# Side-chain substitutions at an antibody interface with a Ramlibacter Hpt domain

The site on this Hpt domain-containing protein from Ramlibacter posed a problem of mixed chemistry. Helical leucines lay beside arginines, whose charges are costly to bury without a partner, and beside a glycine-rich turn offering little but backbone. An antibody Fv had to accommodate all three.

Target sequence (possibly one domain of the protein): MTQLPPVVPGLDIERGLRQCGGRTPLYQALLRLYLQHSGGFGAELRGALARGDRAAAARMAHTLKGSSAQVGATRIEQLAAELESALRGQARVDDTLAQLAQLEPALSALLAALAPHLAPD

Starting Fv: VH: QVQLQQSGGGLVQPGGSMKIFCAASGFKIRDALADWVRQSPEKGLEWVAEISPAIVPEETYYAESVKGRFTITRDDSKSRMSLQMNSLRAEDTGIYYCSGFFDLRTYWGQGTTVTVSS VL: DIQLTQTPLSLPVSLGDQASISCRSSQSSPNPYVSKFFHWYLQKPGQSPKLLIYKVSNRESGVPDRFSGSGSGTDFTLKISSVEAEDLGVYFCSQEQDGITFGGGTKLEIK

In silico complex, binder last:
């Protein structure tokens, strides 16, 4: 893809570009990385919780929070931040899985909206 | 305290080479979108080169006037970027500023004078 | 390349005056997502440029509200509502809409 779509639900493109200093190629590279690396988040987080590794789960949520902030995925950023906080605290596994159940559909919808515009090299 | 500190520069003959440096403190240069901008009485402010932040695969960009002669690089262990300048010409004379864009703010170094003269 | 033409080149003022500096680009941005990526800098003698206004009208942190920016398309303006001594220096516009270029500068100086 050589051009960003005019609107992507769940993506604040102006904020993402501002954070990239207005450099469209940089922003497109970040969006491609985001699409490539975020799709497995739910399965990976559940795997970490199933083996009792809350520290790994918290690191995964932290990474998604940071990458979402960078690209302007503000809803995902918020949900990932809440999930990270719960995982580093004493929240029950059931409560963290409920938070994940809110996050996953929002993330999936965003990635599905992005994919047609970020064709592989 | 966030700061960009420049070093290097000075007098060099036409055709010569020189390397100038920009060190970040208070943030990591690898996290910034980093640029070189030069200033001369004849041309004013002129963008020279840019290096992408490390969150993406490294990309470098150059003004046409310096492409093929100048190379921007980054040394993350020293939180420092460099501009290698080869085949220098009189028109490359000026004050060279580094600039970094990080956390929605733009930072500038103090400037380094490069003089290309016989 | 987008060329930026600043006017005036020199702007003599008395302290307390309103000042207005214009910058005109040779063409509108070809990329709609960056059409507002137009900025103003102040350079005081012996110092590096400092960002004043970003994205047409947003003041950088610490910039007084007597500075305002406006414009669209190819025409942009920086205004200072009441000039103070610390405002003296050279003002540059810049664009990041297509490459990176700067205006030639406007020297704000005392009459």
């Amino acid at each position: 893809m050589t051009q960003l779509p005019p609107v992507v639900p769940g993506l604040d493109i102006e904020r993402g570009l501002r954070q990239c200093g207005g450099r469209t190629p940089l922003y497109q590279a970040l969006l491609r990385l985001y699409l490539q690396h975020s799709g497995g988040f739910g399965a990976e987080l559940r795997g970490a919780l199933a083996r009792g590794d809350r520290a790994a789960a918290a690191r995964m949520a932290h990474t998604l929070k940071g990458s979402s902030a960078q690209v302007g995925a503000t809803r995902i950023e918020q949900l990932a931040a809440e999930l990270e906080s719960a995982l580093r605290g004493q929240a029950r596994v059931d409560d963290t899985l409920a938070q994940l159940a809110q996050l996953e559909p929002a993330l999936s919808a965003l990635l599905a909206a992005l994919a047609p515009h970020l064709a592989p090299d | 305290q966030v700061q960009l500190q420049q070093s290097g520069g000075g007098l060099v003959q036409p055709g010569g080479s020189m390397k100038i440096f920009c060190a970040a403190s208070g943030f990591k240069i690898r996290d910034a979108l980093a640029d070189w901008v030069r200033q001369s009485p004849e041309k004013g402010l002129e963008w020279v080169a840019e290096i992408s932040p490390a969150i993406v695969p490294e990309e470098t960009y150059y003004a046409e006037s310096v492409k093929g002669r100048f190379t921007i690089t980054r040394d993350d262990s020293k939180s420092r970027m460099s501009l290698q300048m080869n085949s220098l010409r009189a028109e490359d004379t000026g004050i060279y500023y580094c600039s970094g864009f990080f956390d929605l703010r733009t930072y500038w170094g103090q400037g380094t004078t490069v003089t290309v003269s016989s | 390349d987008i060329q930026l033409t600043q006017t005036p080149l020199s702007l003599p003022v008395s302290l307390g005056d309103q000042a207005s500096i214009s910058c005109r680009s040779s063409q509108s941005s070809p990329n709609p997502y960056v059409s507002k990526f137009f900025h103003w800098y102040l350079q005081k003698p012996g110092q590096s440029p400092k960002l004043l206004i970003y994205k047409v009208s947003n003041r950088e942190s610490g910039v007084p509200d007597r500075f305002s920016g406006s414009g669209s398309g190819t025409d942009f303006t920086l205004k200072i509502s009441s000039v103070e001594a610390e405002d003296l220096g050279v003002y540059f516009c810049s664009q990041e809409q297509d490459g990176i270029t700067f205006g030639g500068g406007t020297k704000l100086e005392i009459k």

Nothing was tested at the bench: all structures and effects on binding were computed. Numbering is sequential along each chain; antibody residues carry VH or VL, and target residues have no prefix.

Initially, VH D35, VH E50 and VL E96 formed salt bridges with R23. CDR-H2 covered the helical patch of L26, A29, L30 and L33, while VH F101, VH L104 and VL F37 lay along L17 to G22. A script chose the substitutions, applying each set to the current lead, the best design so far.

## Step 1: VH L33→W / VL N31→A / VL E96→Y

These substitutions were predicted to destabilize the complex severely. VH L33 (CDR-H1) had packed against R23 and L26, and VL E96 (CDR-L3) had paired with R23, whereas VL N31 (CDR-L1) had no regular partner. The variant could not be placed reliably. Added bulk and a lost counter-charge beside the same arginine were plausible causes.

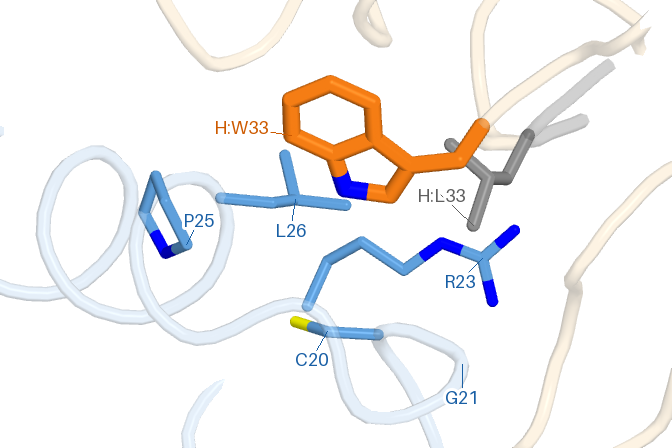
VH L33→W overlaid on the earlier pose near R23 and L26, with the old side chain gray, the new one orange and target residues blue. Only one of the repeated predictions is pictured each time, with dashes for its possible hydrogen bonds; a bond that most other predictions lack is treated as absent in the text.

## Step 2: VH P53→D / VL Y33→M

The pair was computed to be highly unfavorable, leaving the binding mode uncertain. VH P53 (CDR-H2) had rested on L26, a poor neighbor for a carboxylate. VL Y33 (CDR-L1) had covered P6 and I13 and hydrogen-bonded to the P6 backbone, a bond methionine was ill equipped to replace.

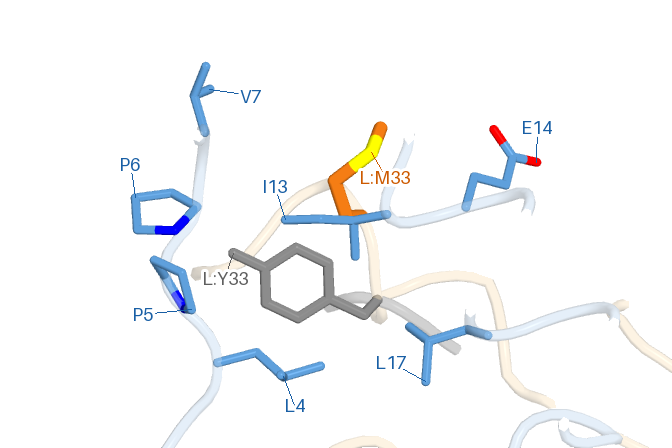
VL Y33→M beside P6, I13 and L17.

## Step 3: VH F101→Y / VL E96→K

A large destabilization was predicted, and no dependable pose emerged. VH F101 (CDR-H3) had lain against C20 and G21, and tyrosine added only a hydroxyl. Lysine at VL 96 reversed a charge paired with R23, making repulsion the likelier explanation, although it was not tested alone.

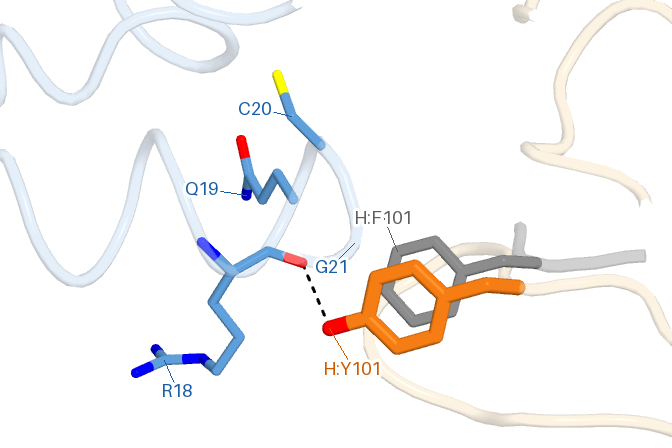
VH F101→Y near Q19, C20 and G21.

## Step 4: VH V56→Y / VL Y33→R

This combination was computed to be strongly unfavorable. VH V56 (CDR-H2) had nestled among L26, A29, L30 and L33, where tyrosine may have been too large. Arginine at VL 33 brought charge to the nonpolar P6 and I13. With no trustworthy pose, neither explanation could be checked.

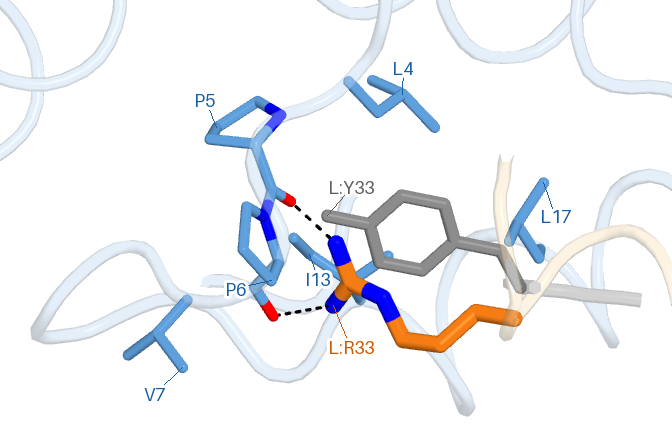
VL Y33→R beside P6, I13 and L17.

## Step 5: VH E58→P / VL I100→S

Together, these were predicted to stabilize the complex, and the variant became the current lead. Neither residue at VH 58 (CDR-H2) held a contact, and serine at VL 100 (CDR-L3) lost isoleucine's slight touch on R23. The Fv shifted: the VH D31 backbone hydrogen-bonded to Q70, VH P53 packed against Q70, and VH L33 moved from R23 to C20. VH D35 lost its salt bridge to R23, and VH E50 its packing there. Proline may have stiffened the loop, but the contacts did not explain the gain.

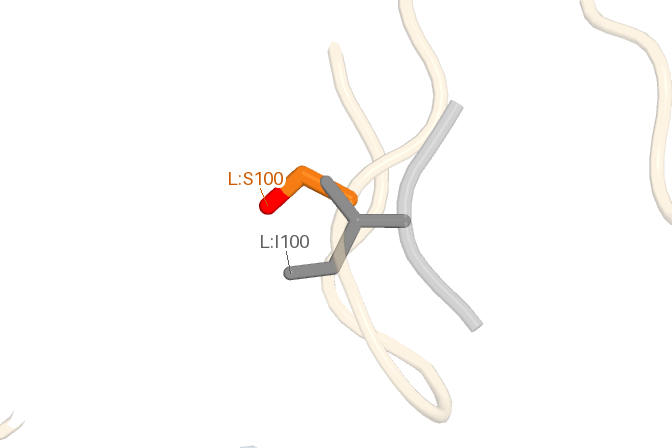
VL I100→S, with the old binder overlaid on the new pose and no target residue close enough to draw.

## Step 6: VH F101→D / VL P30→Q

The computed effect was very unfavorable. In the shifted lead, VH F101 packed against R18 and Q19; aspartate only grazed R18, forming no salt bridge. VL 30 (CDR-L1) stayed out of contact. VH T106 gained a hydrogen bond to R18, while VH E59 left L26. Nonpolar coverage of the arginine apparently mattered more than an opposite charge nearby.

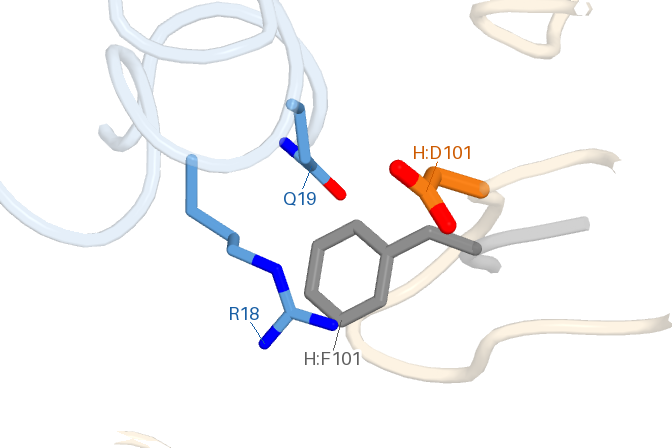
VH F101→D next to R18 and Q19.

## Step 7: VH V56→W / VH F101→Q / VL Y33→I

All three together were predicted to destabilize the complex greatly. Tryptophan at VH 56 lost valine's contact with L30, and glutamine at VH 101 merely brushed R18 and Q19. Isoleucine at VL 33 kept E14 and L17 but gave up P6, I13 and the backbone hydrogen bond. With three loops losing contact, no single cause could be assigned.

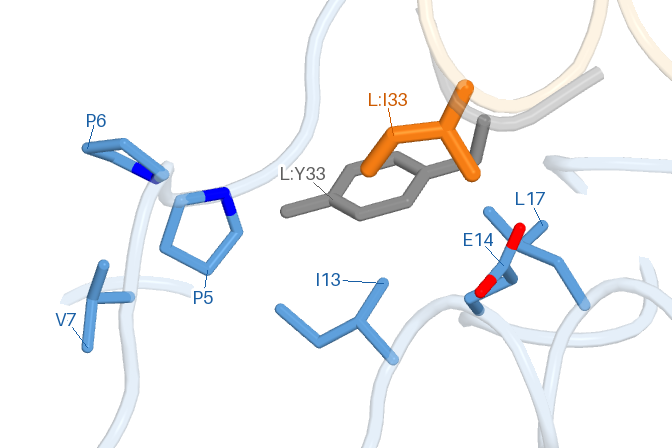
VL Y33→I near P6, I13, E14 and L17.

## Step 8: VH P57→D / VH F101→L / VL V34→N

The set was computed to be unfavorable. Leucine at VH 101 preserved packing on R18 and Q19, and asparagine at VL 34 (CDR-L1) exchanged packing on G22 for a hydrogen bond to its backbone. Aspartate at VH 57 (CDR-H2) lost proline's marginal contact with the target's L33. These modest changes left the cause unclear, though removing proline may have loosened the loop.

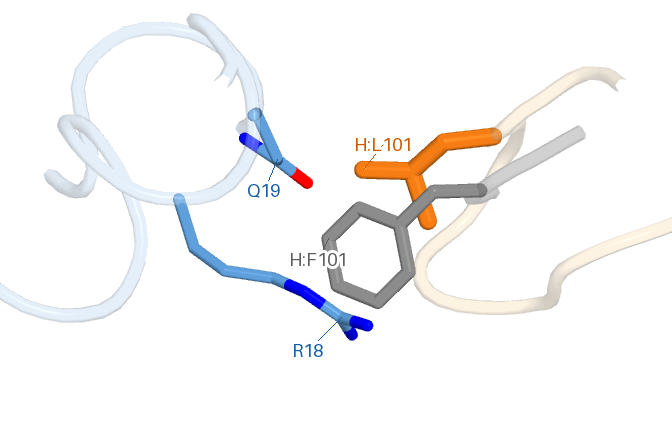
VH F101→L against R18 and Q19.

## Step 9: VH S52→D / VH T106→I

Severe destabilization was predicted for this pair, which had no well-defined pose. VH S52 (CDR-H2) had lain at the edge of L26, and VH T106 (CDR-H3) at the edge of R18. Aspartate may have been penalized beside the leucine and the acids already around R23, while isoleucine removed a hydroxyl near R18.

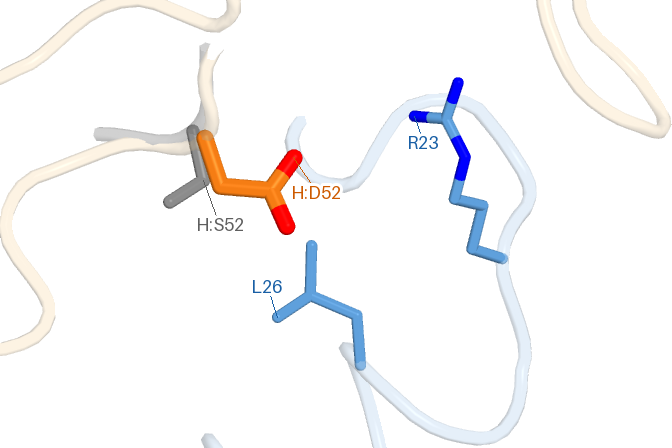
VH S52→D overlaid on the earlier pose, near R23 and L26.

## Step 10: VH L33→Y / VH F101→H / VL Y54→N

These changes were computed to be highly unfavorable, and the Fv could not be positioned with confidence. VH L33 had packed on Q19 and C20, VH F101 on R18 and Q19, and framework residue VL Y54 had skimmed R18. As in step 1, an aromatic at VH 33 may have crowded the interface; the more polar histidine and asparagine probably also covered R18 less well.

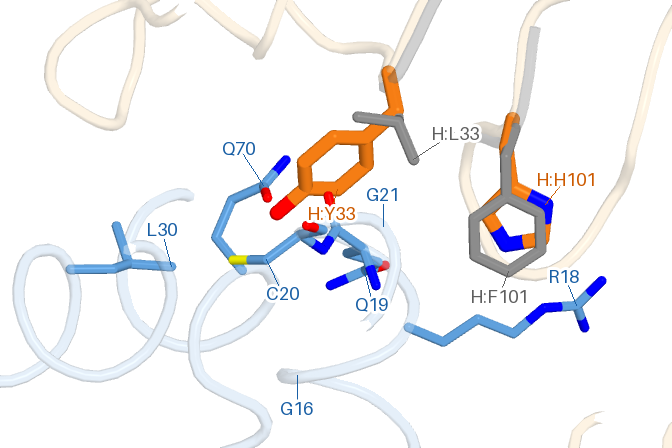
VH L33→Y / VH F101→H overlaid on the earlier pose, near R18, Q19 and C20.

## Step 11: VH E50→Y / VL G99→D

The two substitutions were predicted to destabilize the complex. Tyrosine at VH 50 (CDR-H2) replaced a salt bridge to R23 with packing, and aspartate at VL 99 (CDR-L3), like glycine, only grazed that arginine. The pose shifted, restoring the contacts of VH D35 and VH L33 with R23 but losing those to Q70. The ring may have been too bulky for the space around R23.

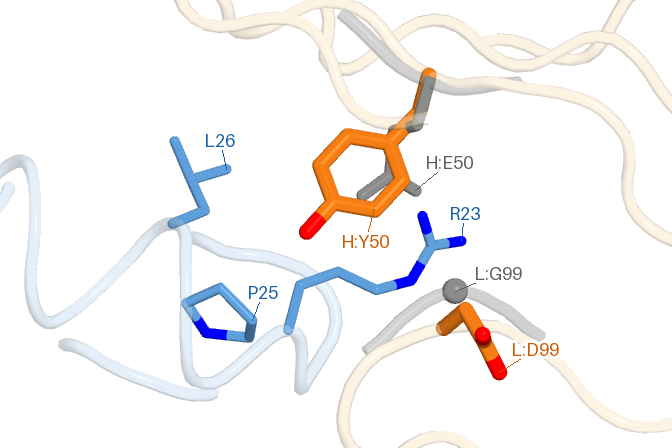
VH E50→Y / VL G99→D near R23, P25 and L26, with the old binder overlaid on the new pose.

## Step 12: VH R105→N / VL Q97→H / VL G99→H

This trio was computed to be favorable and was carried forward. VL Q97 (CDR-L3) had only brushed G21; histidine packed against M1 and formed a backbone-to-backbone hydrogen bond with T24. VL H99 touched R23 lightly, and VH 105 (CDR-H3) remained out of contact. In another shift, VH L33 returned to R23 and L26 and VH D35 regained its salt bridge, at the expense of the Q70 contacts. Since step 11 made a similar exchange, the new CDR-L3 contacts or the removal of a positive charge more plausibly explained the gain.

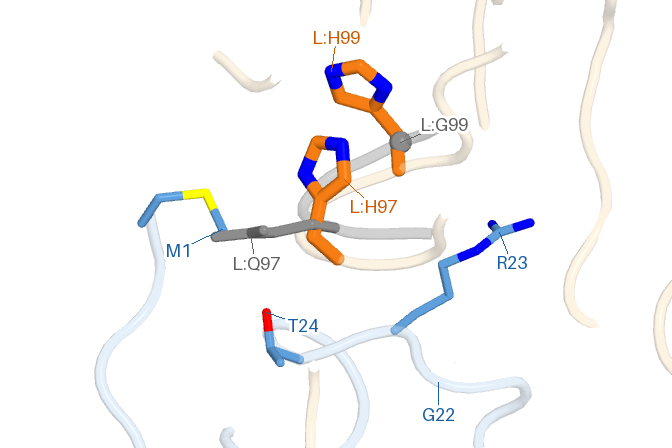
VL Q97→H / VL G99→H near M1, R23 and T24, with the old binder overlaid on the new pose.

## Step 13: VH E50→N / VH S52→L / VH D103→S

The complex was predicted to be stabilized, and this variant took over as the current lead. Asparagine at VH 50 surrendered the salt bridge to R23, while leucine at VH 52 packed against L26, which serine had not steadily reached. VH 103 (CDR-H3) had no partner before or after. VH Y61 gained P25 and VL F37 gained G21, though VL K55 lost a salt bridge to E14. The nonpolar packing probably helped, and with VH D35 and VL E96 still present, R23 apparently could spare an acid.

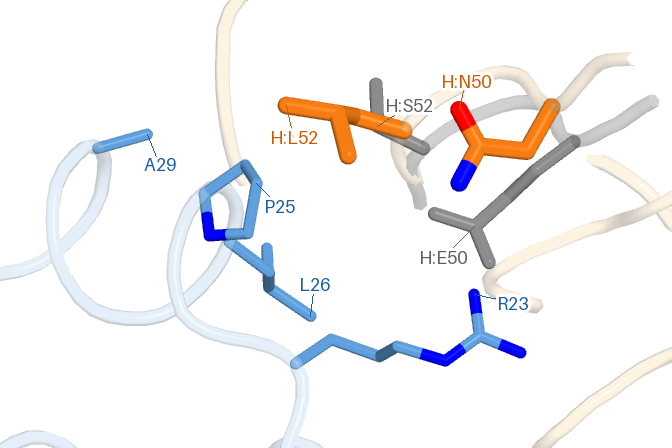
VH S52→L / VH E50→N beside R23, P25 and L26.

## Step 14: VH R30→K / VH E59→K

The pair was computed to be essentially neutral and was not adopted. VH 30 (CDR-H1) made no steady contact. VH E59 (CDR-H2) had grazed R32, whereas lysine formed a salt bridge with the C-terminal D121, and the VL K55 bridge to E14 returned. Such peripheral pairs are probably well solvated and worth little.

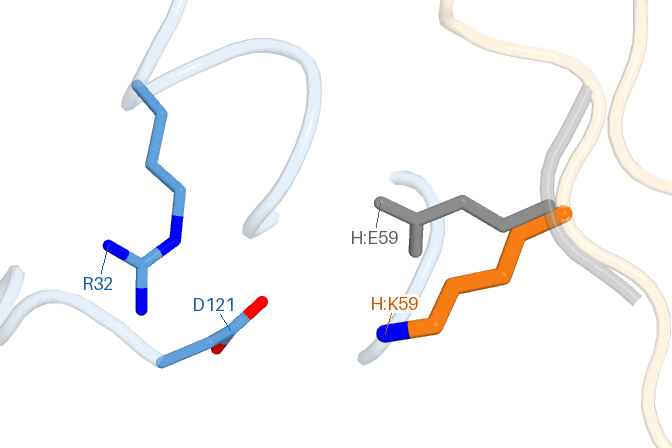
VH E59→K near R32 and D121.

## Step 15: VH P53→Y / VH P57→M / VH F101→I

A large loss of stability was predicted. Tyrosine at VH 53 traded packing on L26 for a backbone hydrogen bond to Q70, and methionine at VH 57 lost the light contact with the target's L33. Isoleucine at VH 101 only skimmed the surface where phenylalanine had covered Q19, C20 and G21. VH I55 and VH V56 slid toward S67 and H37, abandoning L26, A29 and L30, which suggested that the prolines had held CDR-H2 over the leucine patch.

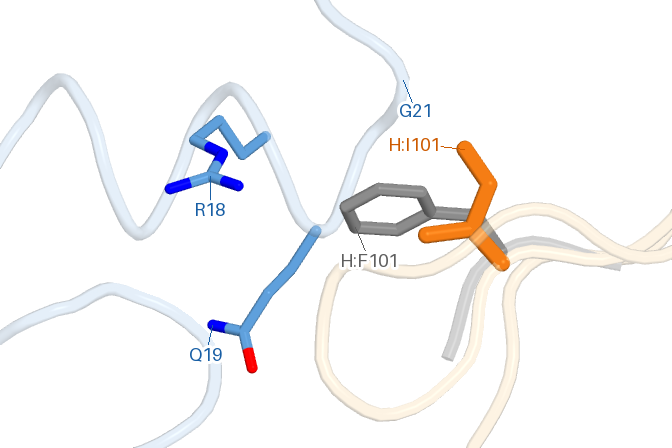
VH F101→I near R18, Q19 and G21, with the old binder overlaid on the new pose.

## Step 16: VH L52→V / VH F101→Y / VL Y33→H

These substitutions were predicted to leave stability about unchanged, so the current lead stood. Valine at VH 52 still packed on L26. Tyrosine at VH 101 kept C20 and G21 and hydrogen-bonded to the R18 backbone; its tolerance here pointed to VL E96→K as the liability in step 3. Histidine at VL 33 lost E14 but retained P6, I13 and the backbone hydrogen bond, consistent with a preference for a ring bearing a donor.

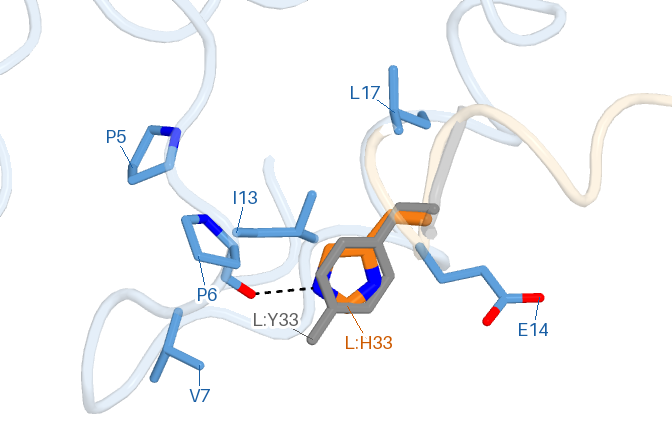
VL Y33→H beside P6, I13 and E14.

## Step 17: VH R30→K / VL F38→L

The computed effect was negligible, and neither substitution was retained. Neither VH 30 nor VL 38 (CDR-L1) engaged the target in either form. A hydrogen bond from VL D98 to T2 appeared, as it had in step 14, again without evident benefit.

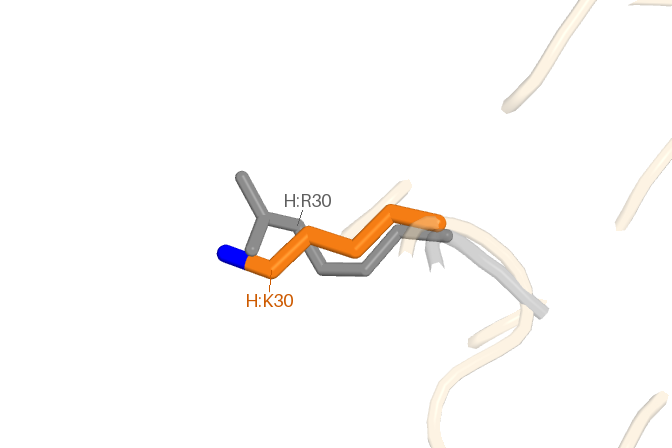
VH R30→K, with no target residue close enough to draw.

## The resulting design

The best design was that of step 13, combining VH E50→N / VH S52→L / VH E58→P / VH D103→S / VH R105→N / VL Q97→H / VL G99→H / VL I100→S. Its predicted binding was far better than that of the starting Fv, and its interface was modelled with confidence.

Final Fv: VH: QVQLQQSGGGLVQPGGSMKIFCAASGFKIRDALADWVRQSPEKGLEWVANILPAIVPPETYYAESVKGRFTITRDDSKSRMSLQMNSLRAEDTGIYYCSGFFSLNTYWGQGTTVTVSS VL: DIQLTQTPLSLPVSLGDQASISCRSSQSSPNPYVSKFFHWYLQKPGQSPKLLIYKVSNRESGVPDRFSGSGSGTDFTLKISSVEAEDLGVYFCSQEHDHSTFGGGTKLEIK

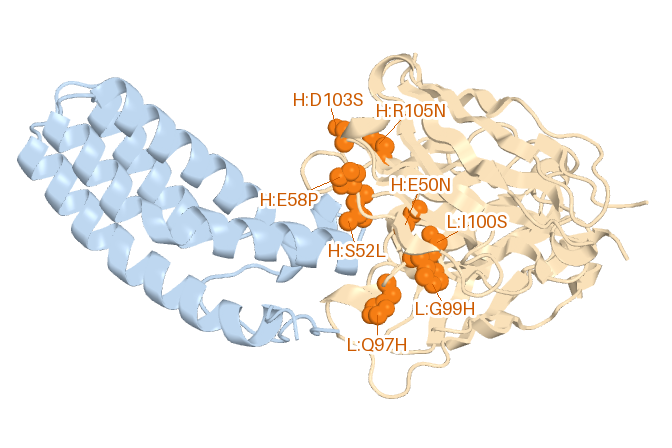
The whole final complex, with the target pale blue, the binder pale orange and side chains that differ from the start as orange spheres.

## What the predictions favored at this site

Because substitutions came in groups, these preferences were inferred from patterns across steps. Around R23, the predictions favored acids at VH 35 and VL 96, with leucine at VH 33 and a hydrogen bond from VL S100; VH 50 could be small and neutral. The adjacent T24 was held by hydrogen bonds from VL D98 and the VL H97 backbone.

The L26 to L33 patch favored aliphatic side chains: leucine or valine at VH 52, with VH I55 and VH V56 presented by a proline-rich loop. The L17 to G22 stretch suited phenylalanine or tyrosine at VH 101, flanked by VH L104 and VL F37. At P6 and I13, VL 33 did best as tyrosine or histidine, rings able to hydrogen-bond to the backbone.

The predictions argued against aromatics at VH 33, VH 50 or VH 56, acids beside L26, removal of the VL 96 acid or the CDR-H2 prolines, and smaller side chains at VH 101. Additional salt bridges at the rim brought no computed advantage.